Designing a minibinder against an orphan protein

The starting design is a 75-residue minibinder that sits against the strands of its target, an orphan protein.

Target sequence: MSEIQFLNVDLELESKHDISALVEDLKRNAVVLHYDKDDYRELARIESSAEVTSPNKAINHLCELIESCSKAALKQWLGCKKRTFDIGFTSGTSPKCYSQAIDVDTLLRISAIGAGIEITLYPIEK

Starting design: MKKAKLINVQTGEVVEFEAKDELDAKRLVNEHGNRLQAKSPKLLHFAVEFDGKRFLLKRPKFQDGTYLYILVEIR

Modelled complex:
């Protein structure tokens, strides 16, 4: 029997331009899981360093970090082609019904910074 | 056998090991990741390099408090 769990929220960034100032600012209070550059784009994935128990808490933490970025970092944020909160769960069969909420204040905050939402389900293989 | 690395993405510390394939690498990552996490009061964040690929780790938690590390290939 596989259990459904919330894992974390990954902030996904894609830009045709440099985002090193943004990544550096976020790194101070979050975990940069990946930062890759090639001739055509820069990609990053950032995750809260704290243990978070819900999408709502994780997203609010990341929003605060973005809202408090330096002017240079905020310029890079606004220039990103992709700005997405990727909400991760394991898929499973228990419980029969599983719910996690994103409340109205959080949705407004996401919208205000110009970010989107994705949901990713990860099967557990045994 | 192929070389693999379990990397603490915050400190840069690396545990090197050898694995036959991705399934074997997953098993060994779970062994090493849980061993290191058990020694740390802070939640550790890892990446894995194996066979020319880089993976991020997702970490659902087992009933006994240990983690099941899921390898997610970076695209």
């Amino acid at each position: 029997m596989s259990e459904i769990q919330f894992l974390n929220v990954d902030l996904e960034l894609e830009s045709k331009h440099d985002i090193s100032a943004l990544v550096e600012d976020l790194k101070r209070n979050a975990v940069v899981l990946h930062y890759d550059k090639d001739d055509y784009r820069e990609l990053a994935r950032i995750e809260s360093s704290a243990e978070v128990t819900s999408p709502n808490k994780a997203i609010n933490h990341l929003c605060e970090l973005i809202e408090s970025c330096s002017k240079a970092a905020l310029k890079q944020w606004l220039g990103c082609k992709k700005r997405t909160f990727d909400i991760g769960f394991t898929s499973g069969t228990s419980p029969k019904c599983y719910s996690q909420a994103i409340d109205v204040d959080t949705l407004l905050r996401i919208s205000a910074i110009g970010a989107g939402i994705e949901i990713t389900l990860y099967p557990i293989e045994k | 056998m192929k070389k693999a690395k379990l990397i603490n993405v915050q400190t840069g510390e690396v545990v090197e090991f050898e694995a036959k394939d991705e399934l074997d690498a997953k098993r060994l990552v779970n062994e090493h990741g849980n061993r290191l996490q058990a020694k740390s009061p802070k939640l550790l964040h890892f990446a894995v390099e194996f066979d020319g690929k880089r993976f991020l780790l997702k970490r659902p938690k087992f009933q006994d408090g240990t983690y099941l590390y899921i390898l997610v290939e970076i695209r």

The binder's fourth and fifth strands supply most of the interface. Its Lys58 and Arg59 meet the target's acidic Asp10 and Glu47 patch, while nonpolar side chains cover target Leu7, Leu33, Tyr122 and Ile124. All structures and binding effects here are computed, with no experimental measurement behind them. Mutations are always in the binder, applied to the best design so far and kept only if they improve on it.

1. What does H45Y+P60Q do, given that loop residue His45 rests on target Val31 and Leu33, and fourth-strand Pro60 on target Leu7 and Thr90? It is predicted to weaken binding. The binder can no longer be placed reliably, so the new contacts are unknown. Tyrosine's bulk or glutamine's polarity may disturb the packing.

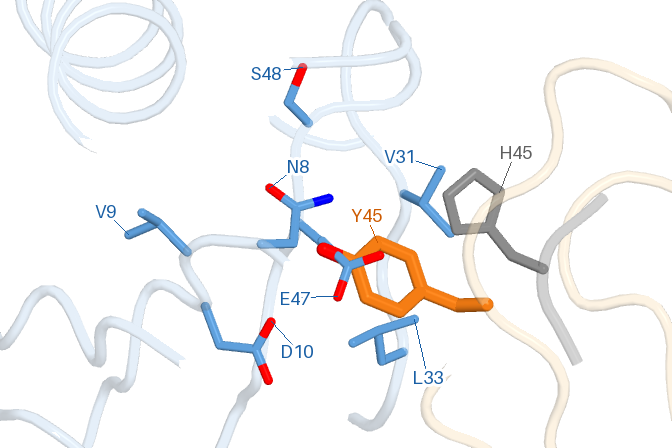
H45Y laid onto the earlier pose near target Val31, Leu33 and Glu47, with the old side chain gray, the new one orange and target residues blue. Dashes in these pictures mark polar contacts in a single prediction; the description keeps to bonds found in a majority of the models.

2. Fourth-strand Arg59 forms a salt bridge with target Glu47. What happens when R59Q+P60G replaces it and the neighboring proline? Predicted binding is essentially unchanged. Both new residues only graze the target, and binder Lys58 leaves target Leu7, but binder Ile70 settles onto target Tyr122, perhaps compensating.

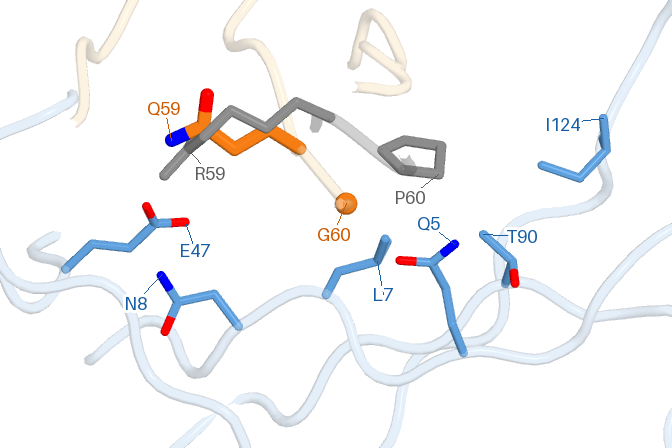
R59Q and P60G near target Gln5, Leu7 and Glu47.

3. How does K58F+Y67R fare? Fourth-strand Lys58 pairs with target Asp10 and Glu47 and lies against Leu7 and Tyr122, whereas fifth-strand Tyr67 only brushes target Glu51. The pair is predicted to weaken binding greatly, and no dependable pose emerges. Phenylalanine's inability to form salt bridges is the likelier cause, though it is not tested alone.

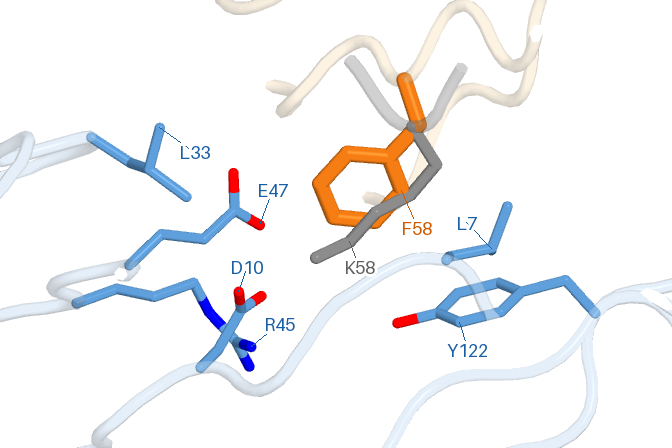
K58F near target Asp10, Glu47 and Tyr122.

4. Does K26R+R75S matter, when helix residue Lys26 skims target Glu125 and terminal Arg75 skims target Leu43? Binding is predicted to stay about the same. Arg26 lightly touches target Glu125 and Lys126, and Ser75 has no lasting contact, suggesting that both positions are peripheral.

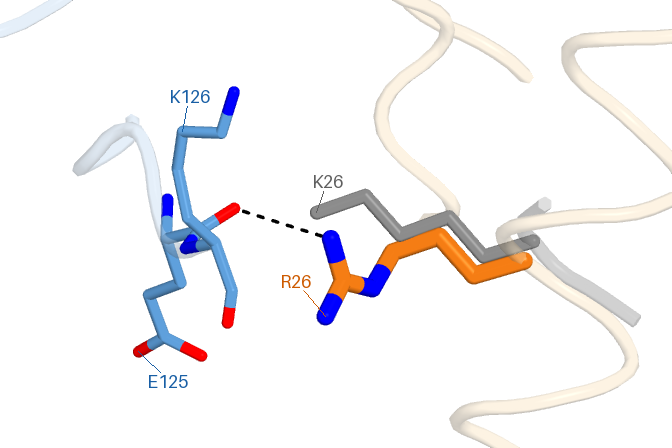
K26R beside target Glu125 and Lys126.

5. What follows from P60V+I70V? Pro60 rests on target Leu7 and Thr90, and fifth-strand Ile70 just reaches the surface around target Tyr122. Predicted binding holds about level. Val60 lies against target Thr90 and Ile124, apparently trading one small contact for another, while the shorter Val70 gives up contacts that were already marginal.

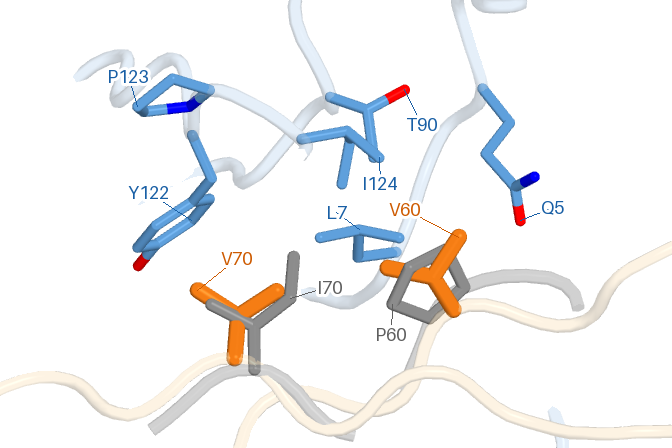
P60V and I70V near target Leu7, Thr90, Tyr122 and Ile124.

6. Fourth-strand Lys61 makes a backbone hydrogen bond to target Gln5. What does K61Y+I70A do, changing it and the lightly engaged Ile70? These mutations are predicted to weaken binding, leaving the pose uncertain. Tyrosine could make the same backbone bond, so its bulk, the lost charge or a gap left by alanine may be responsible.

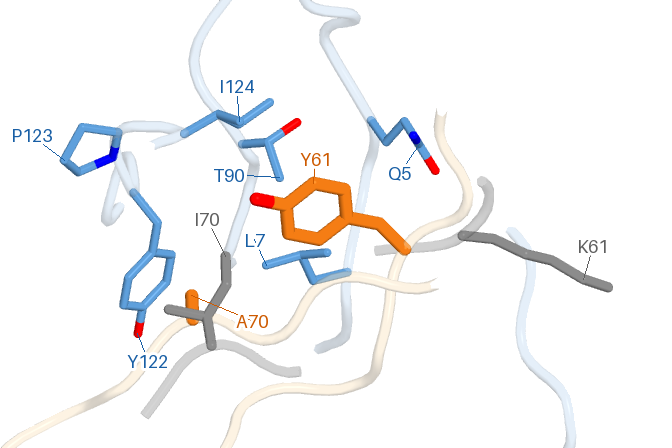
K61Y and I70A near target Gln5, Leu7 and Tyr122.

7. What about P60R+V72R, with Pro60 on target Leu7 and Thr90, and fifth-strand Val72 on target Tyr122? This pair is predicted to strengthen binding and is carried forward. Arg60 forms a salt bridge with target Glu3 and lies along Gln5 and Leu7. Arg72 pairs with target Asp86 and adds a hydrogen bond to Tyr122, despite the target's positive Arg45 nearby. Long side chains plausibly preserve packing while reaching acidic partners, but neither mutation can be credited alone.

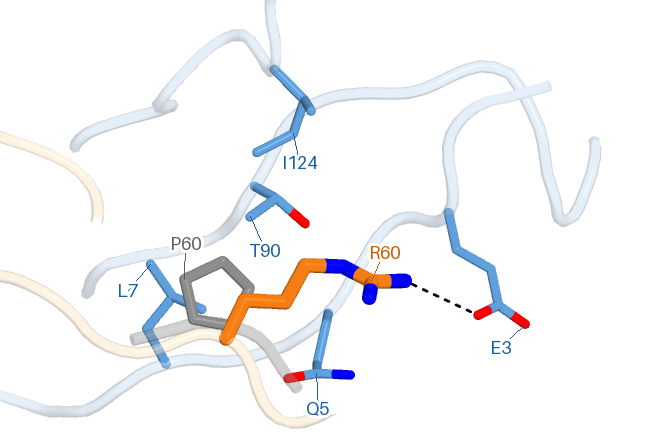
P60R near target Glu3, Gln5 and Leu7.

8. Helix residue Leu23 has no stable target contact, while fourth-strand Leu56 covers target Leu33 and His34. How does L23Q+L56V compare? It is predicted to strengthen binding, giving a new best design so far. Gln23 grazes target Lys126, Val56 stays on target Leu33, and binder Arg54 gains a hydrogen bond to target His34. The smaller valine may make room for that bond, though glutamine could also contribute.

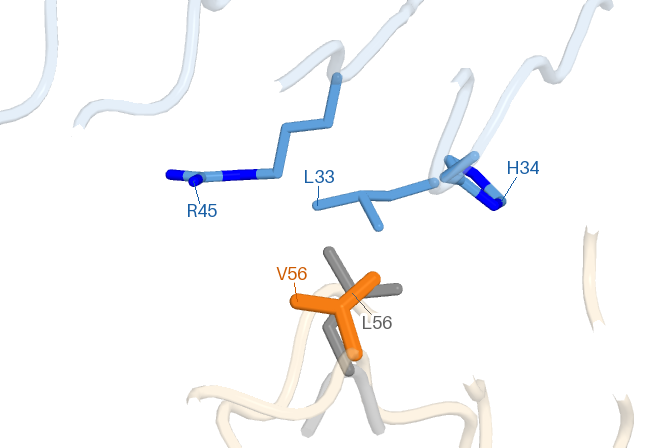
L56V near target Leu33, His34 and Arg45.

9. What does R72K+I74V do, with Arg72 bonded to target Asp86 and Tyr122, and loop residue Ile74 against target His34? It leaves predicted binding much as it was. Lys72 loses those bonds but lies against target Arg45 and Tyr122, and Val74 still meets His34. A new hydrogen bond from binder Arg54 to the backbone of target Leu33 may offset the loss.

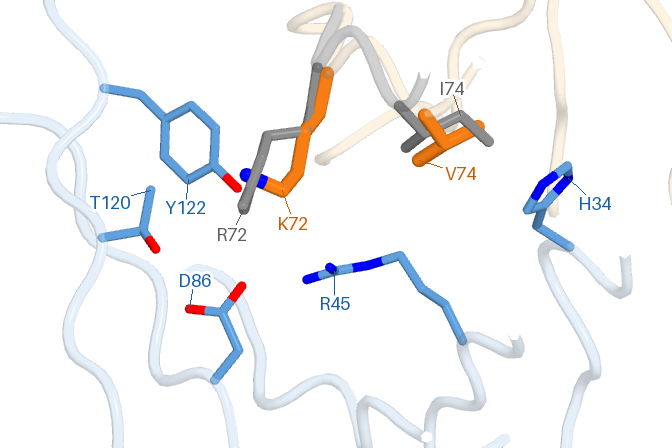
R72K and I74V near target His34, Asp86 and Tyr122.

10. Arg59 and Arg72 pair with target Glu47 and Asp86, respectively. What is the effect of R59H+R72V? It is predicted to weaken binding sharply. His59 only brushes target Leu7, and Val72 keeps just the packing against target Tyr122. Losing both salt bridges probably outweighs the contacts gained by binder Lys58 and Arg60.

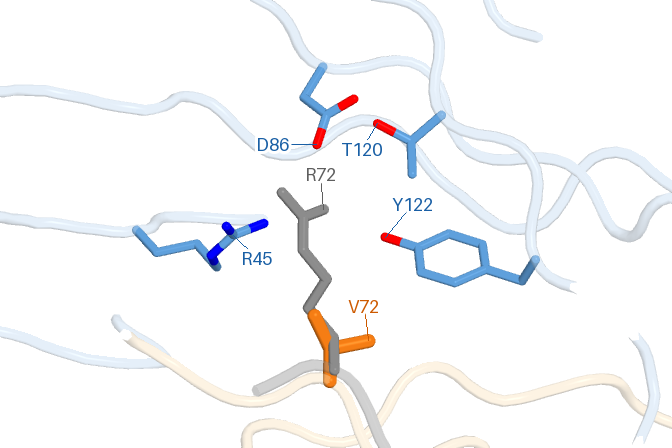
R72V near target Asp86, Thr120 and Tyr122.

11. How does Q23W+K58Y fare, when Gln23 skims target Lys126 and Lys58 bridges target Asp10 and Glu47? Binding is predicted to weaken greatly, with no trustworthy pose. Tryptophan may play a part, but both designs with a ring at position 58 suffer, suggesting that this acidic patch needs a positive partner.

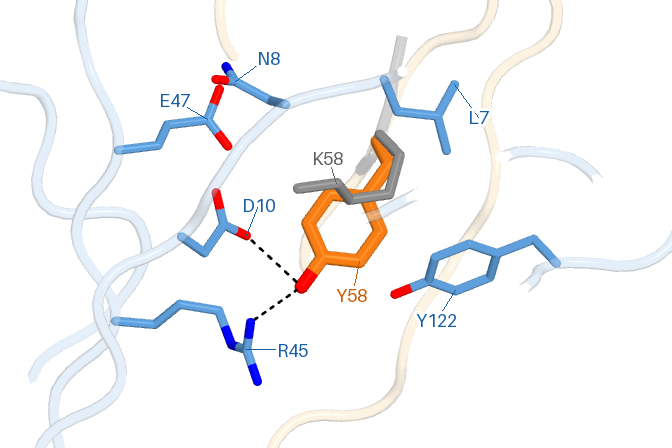
K58Y near target Asp10, Glu47 and Tyr122.

12. Ile70 now rests on target Tyr122 and Ile124, and Arg72 bonds to target Asp86 and Tyr122. What comes of I70M+R72K? The combination is predicted to weaken binding severely. Met70 contacts target Leu7, Thr90 and Tyr122, and Lys72 bonds to target Asp86 and Thr120. However, binder Lys58, Lys61 and Leu68 lose their respective contacts with target Glu47, Glu51 and Ile124. Since design 9 tolerates Lys72, methionine or the combination may be unsettling the wider interface.

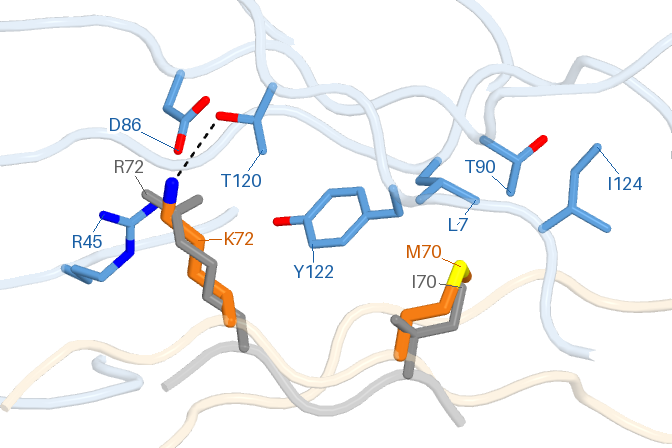
I70M and R72K near target Leu7, Asp86, Thr120 and Tyr122.

13. What does Q10K+R54T do, with loop residue Gln10 on target Val31 and fourth-strand Arg54 bonded to target His34? It is predicted to weaken binding. Lys10 keeps the packing, but Thr54 seems too short for the hydrogen bond, a plausible cause. Binder Lys61 also loses its salt bridge with target Glu51.

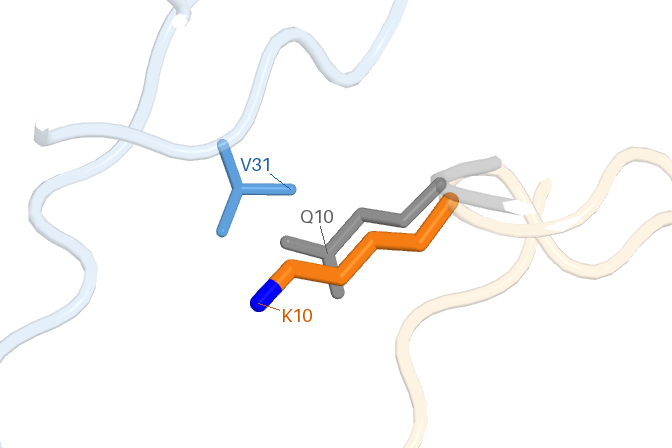
Q10K beside target Val31.

14. Loop residue Val9 grazes target Val31 through Leu33, and Arg60 pairs with target Glu3. How does V9Y+R60K compare? It is predicted to weaken binding by a wide margin. Tyr9 gains packing and a hydrogen bond to the backbone of target Leu33, but binder Gln10 leaves target Val31 and binder Arg54 loses its bond to target His34. Lys60 bonds to the backbone of target Glu3 without the salt bridge. Crowding by tyrosine, the lost charge pair or both could explain this.

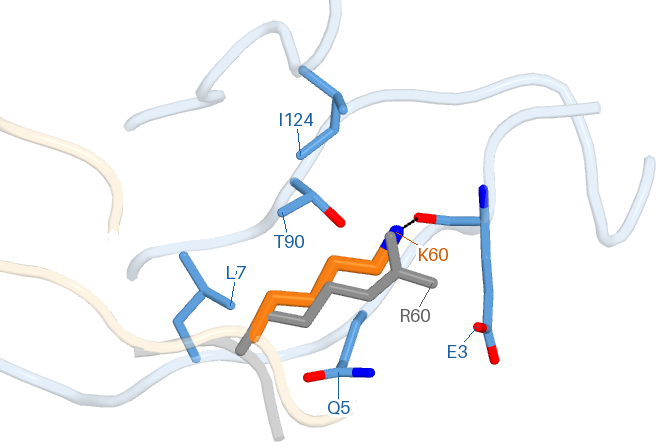
R60K near target Glu3, Gln5, Leu7 and Thr90.

15. Does G12D+F62Q matter, when neither second-strand Gly12 nor fourth-strand Phe62 steadily touches the target? The pair is predicted to strengthen binding and is kept. The new residues make no lasting contact either. Binder Arg60 gains a hydrogen bond to target Thr90 and packing against Ile124, while binder Lys61 loses its bridge to target Glu51. The effect is presumably indirect, and the contacts do not explain its origin.

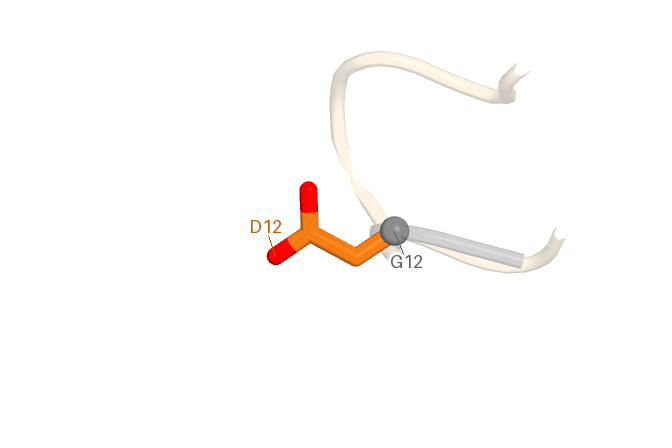
G12D, with no target residue close enough to draw.

16. What happens with R59Q+Q63P, where Arg59 pairs with target Glu47 and loop residue Gln63 skims target Glu3? Binding is predicted to weaken. Gln59 merely grazes target Leu7, Pro63 has no stable contact, and binder Arg54 and Arg60 lose their hydrogen bonds to target His34 and Thr90. Extra packing by binder Ile70 seems insufficient compensation. Design 2 tolerates Gln59, so the cost may depend on context or on the proline.

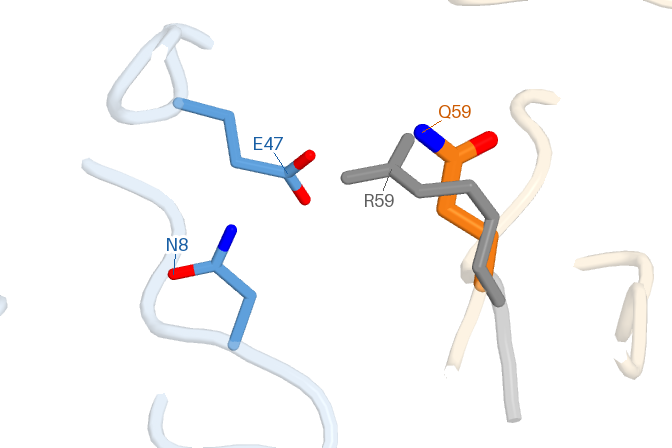
R59Q near target Asn8 and Glu47.

The best overall is design 15, carrying G12D+L23Q+L56V+P60R+F62Q+V72R. Together these mutations are predicted to strengthen binding greatly over the start, with a confidently modelled interface.

Final design: MKKAKLINVQTDEVVEFEAKDEQDAKRLVNEHGNRLQAKSPKLLHFAVEFDGKRFVLKRRKQQDGTYLYILREIR

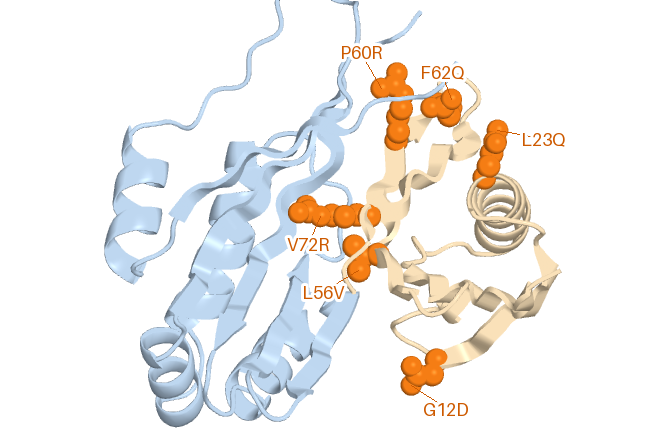
The final complex, with the target pale blue, the binder pale orange and side chains that differ from the start as orange spheres.

The predictions favor a binder whose strands present long, positive side chains to the target's acidic groups: Lys58 to Asp10 and Glu47, Arg59 to Glu47, Arg60 near Glu3 and Thr90, and Arg72 to Asp86 and neighboring Tyr122. Around these, they favor modest nonpolar residues, with Val56, Leu68 and Ile70 on target Leu33, Ile124 and Tyr122, respectively. Hydrogen bonds from binder Arg54 to target His34 and from the binder's Lys61 backbone to target Gln5 add to the fit, and polar residues appear to suit binder positions 12, 23 and 62.

Because every mutation comes paired, the cautions are inferences. The predictions argue most consistently against aromatic rings at binder position 58, and also against removing the charges at 59 and 72 together, shortening Arg54, or gaining contacts at 9 or 70 at the expense of established ones.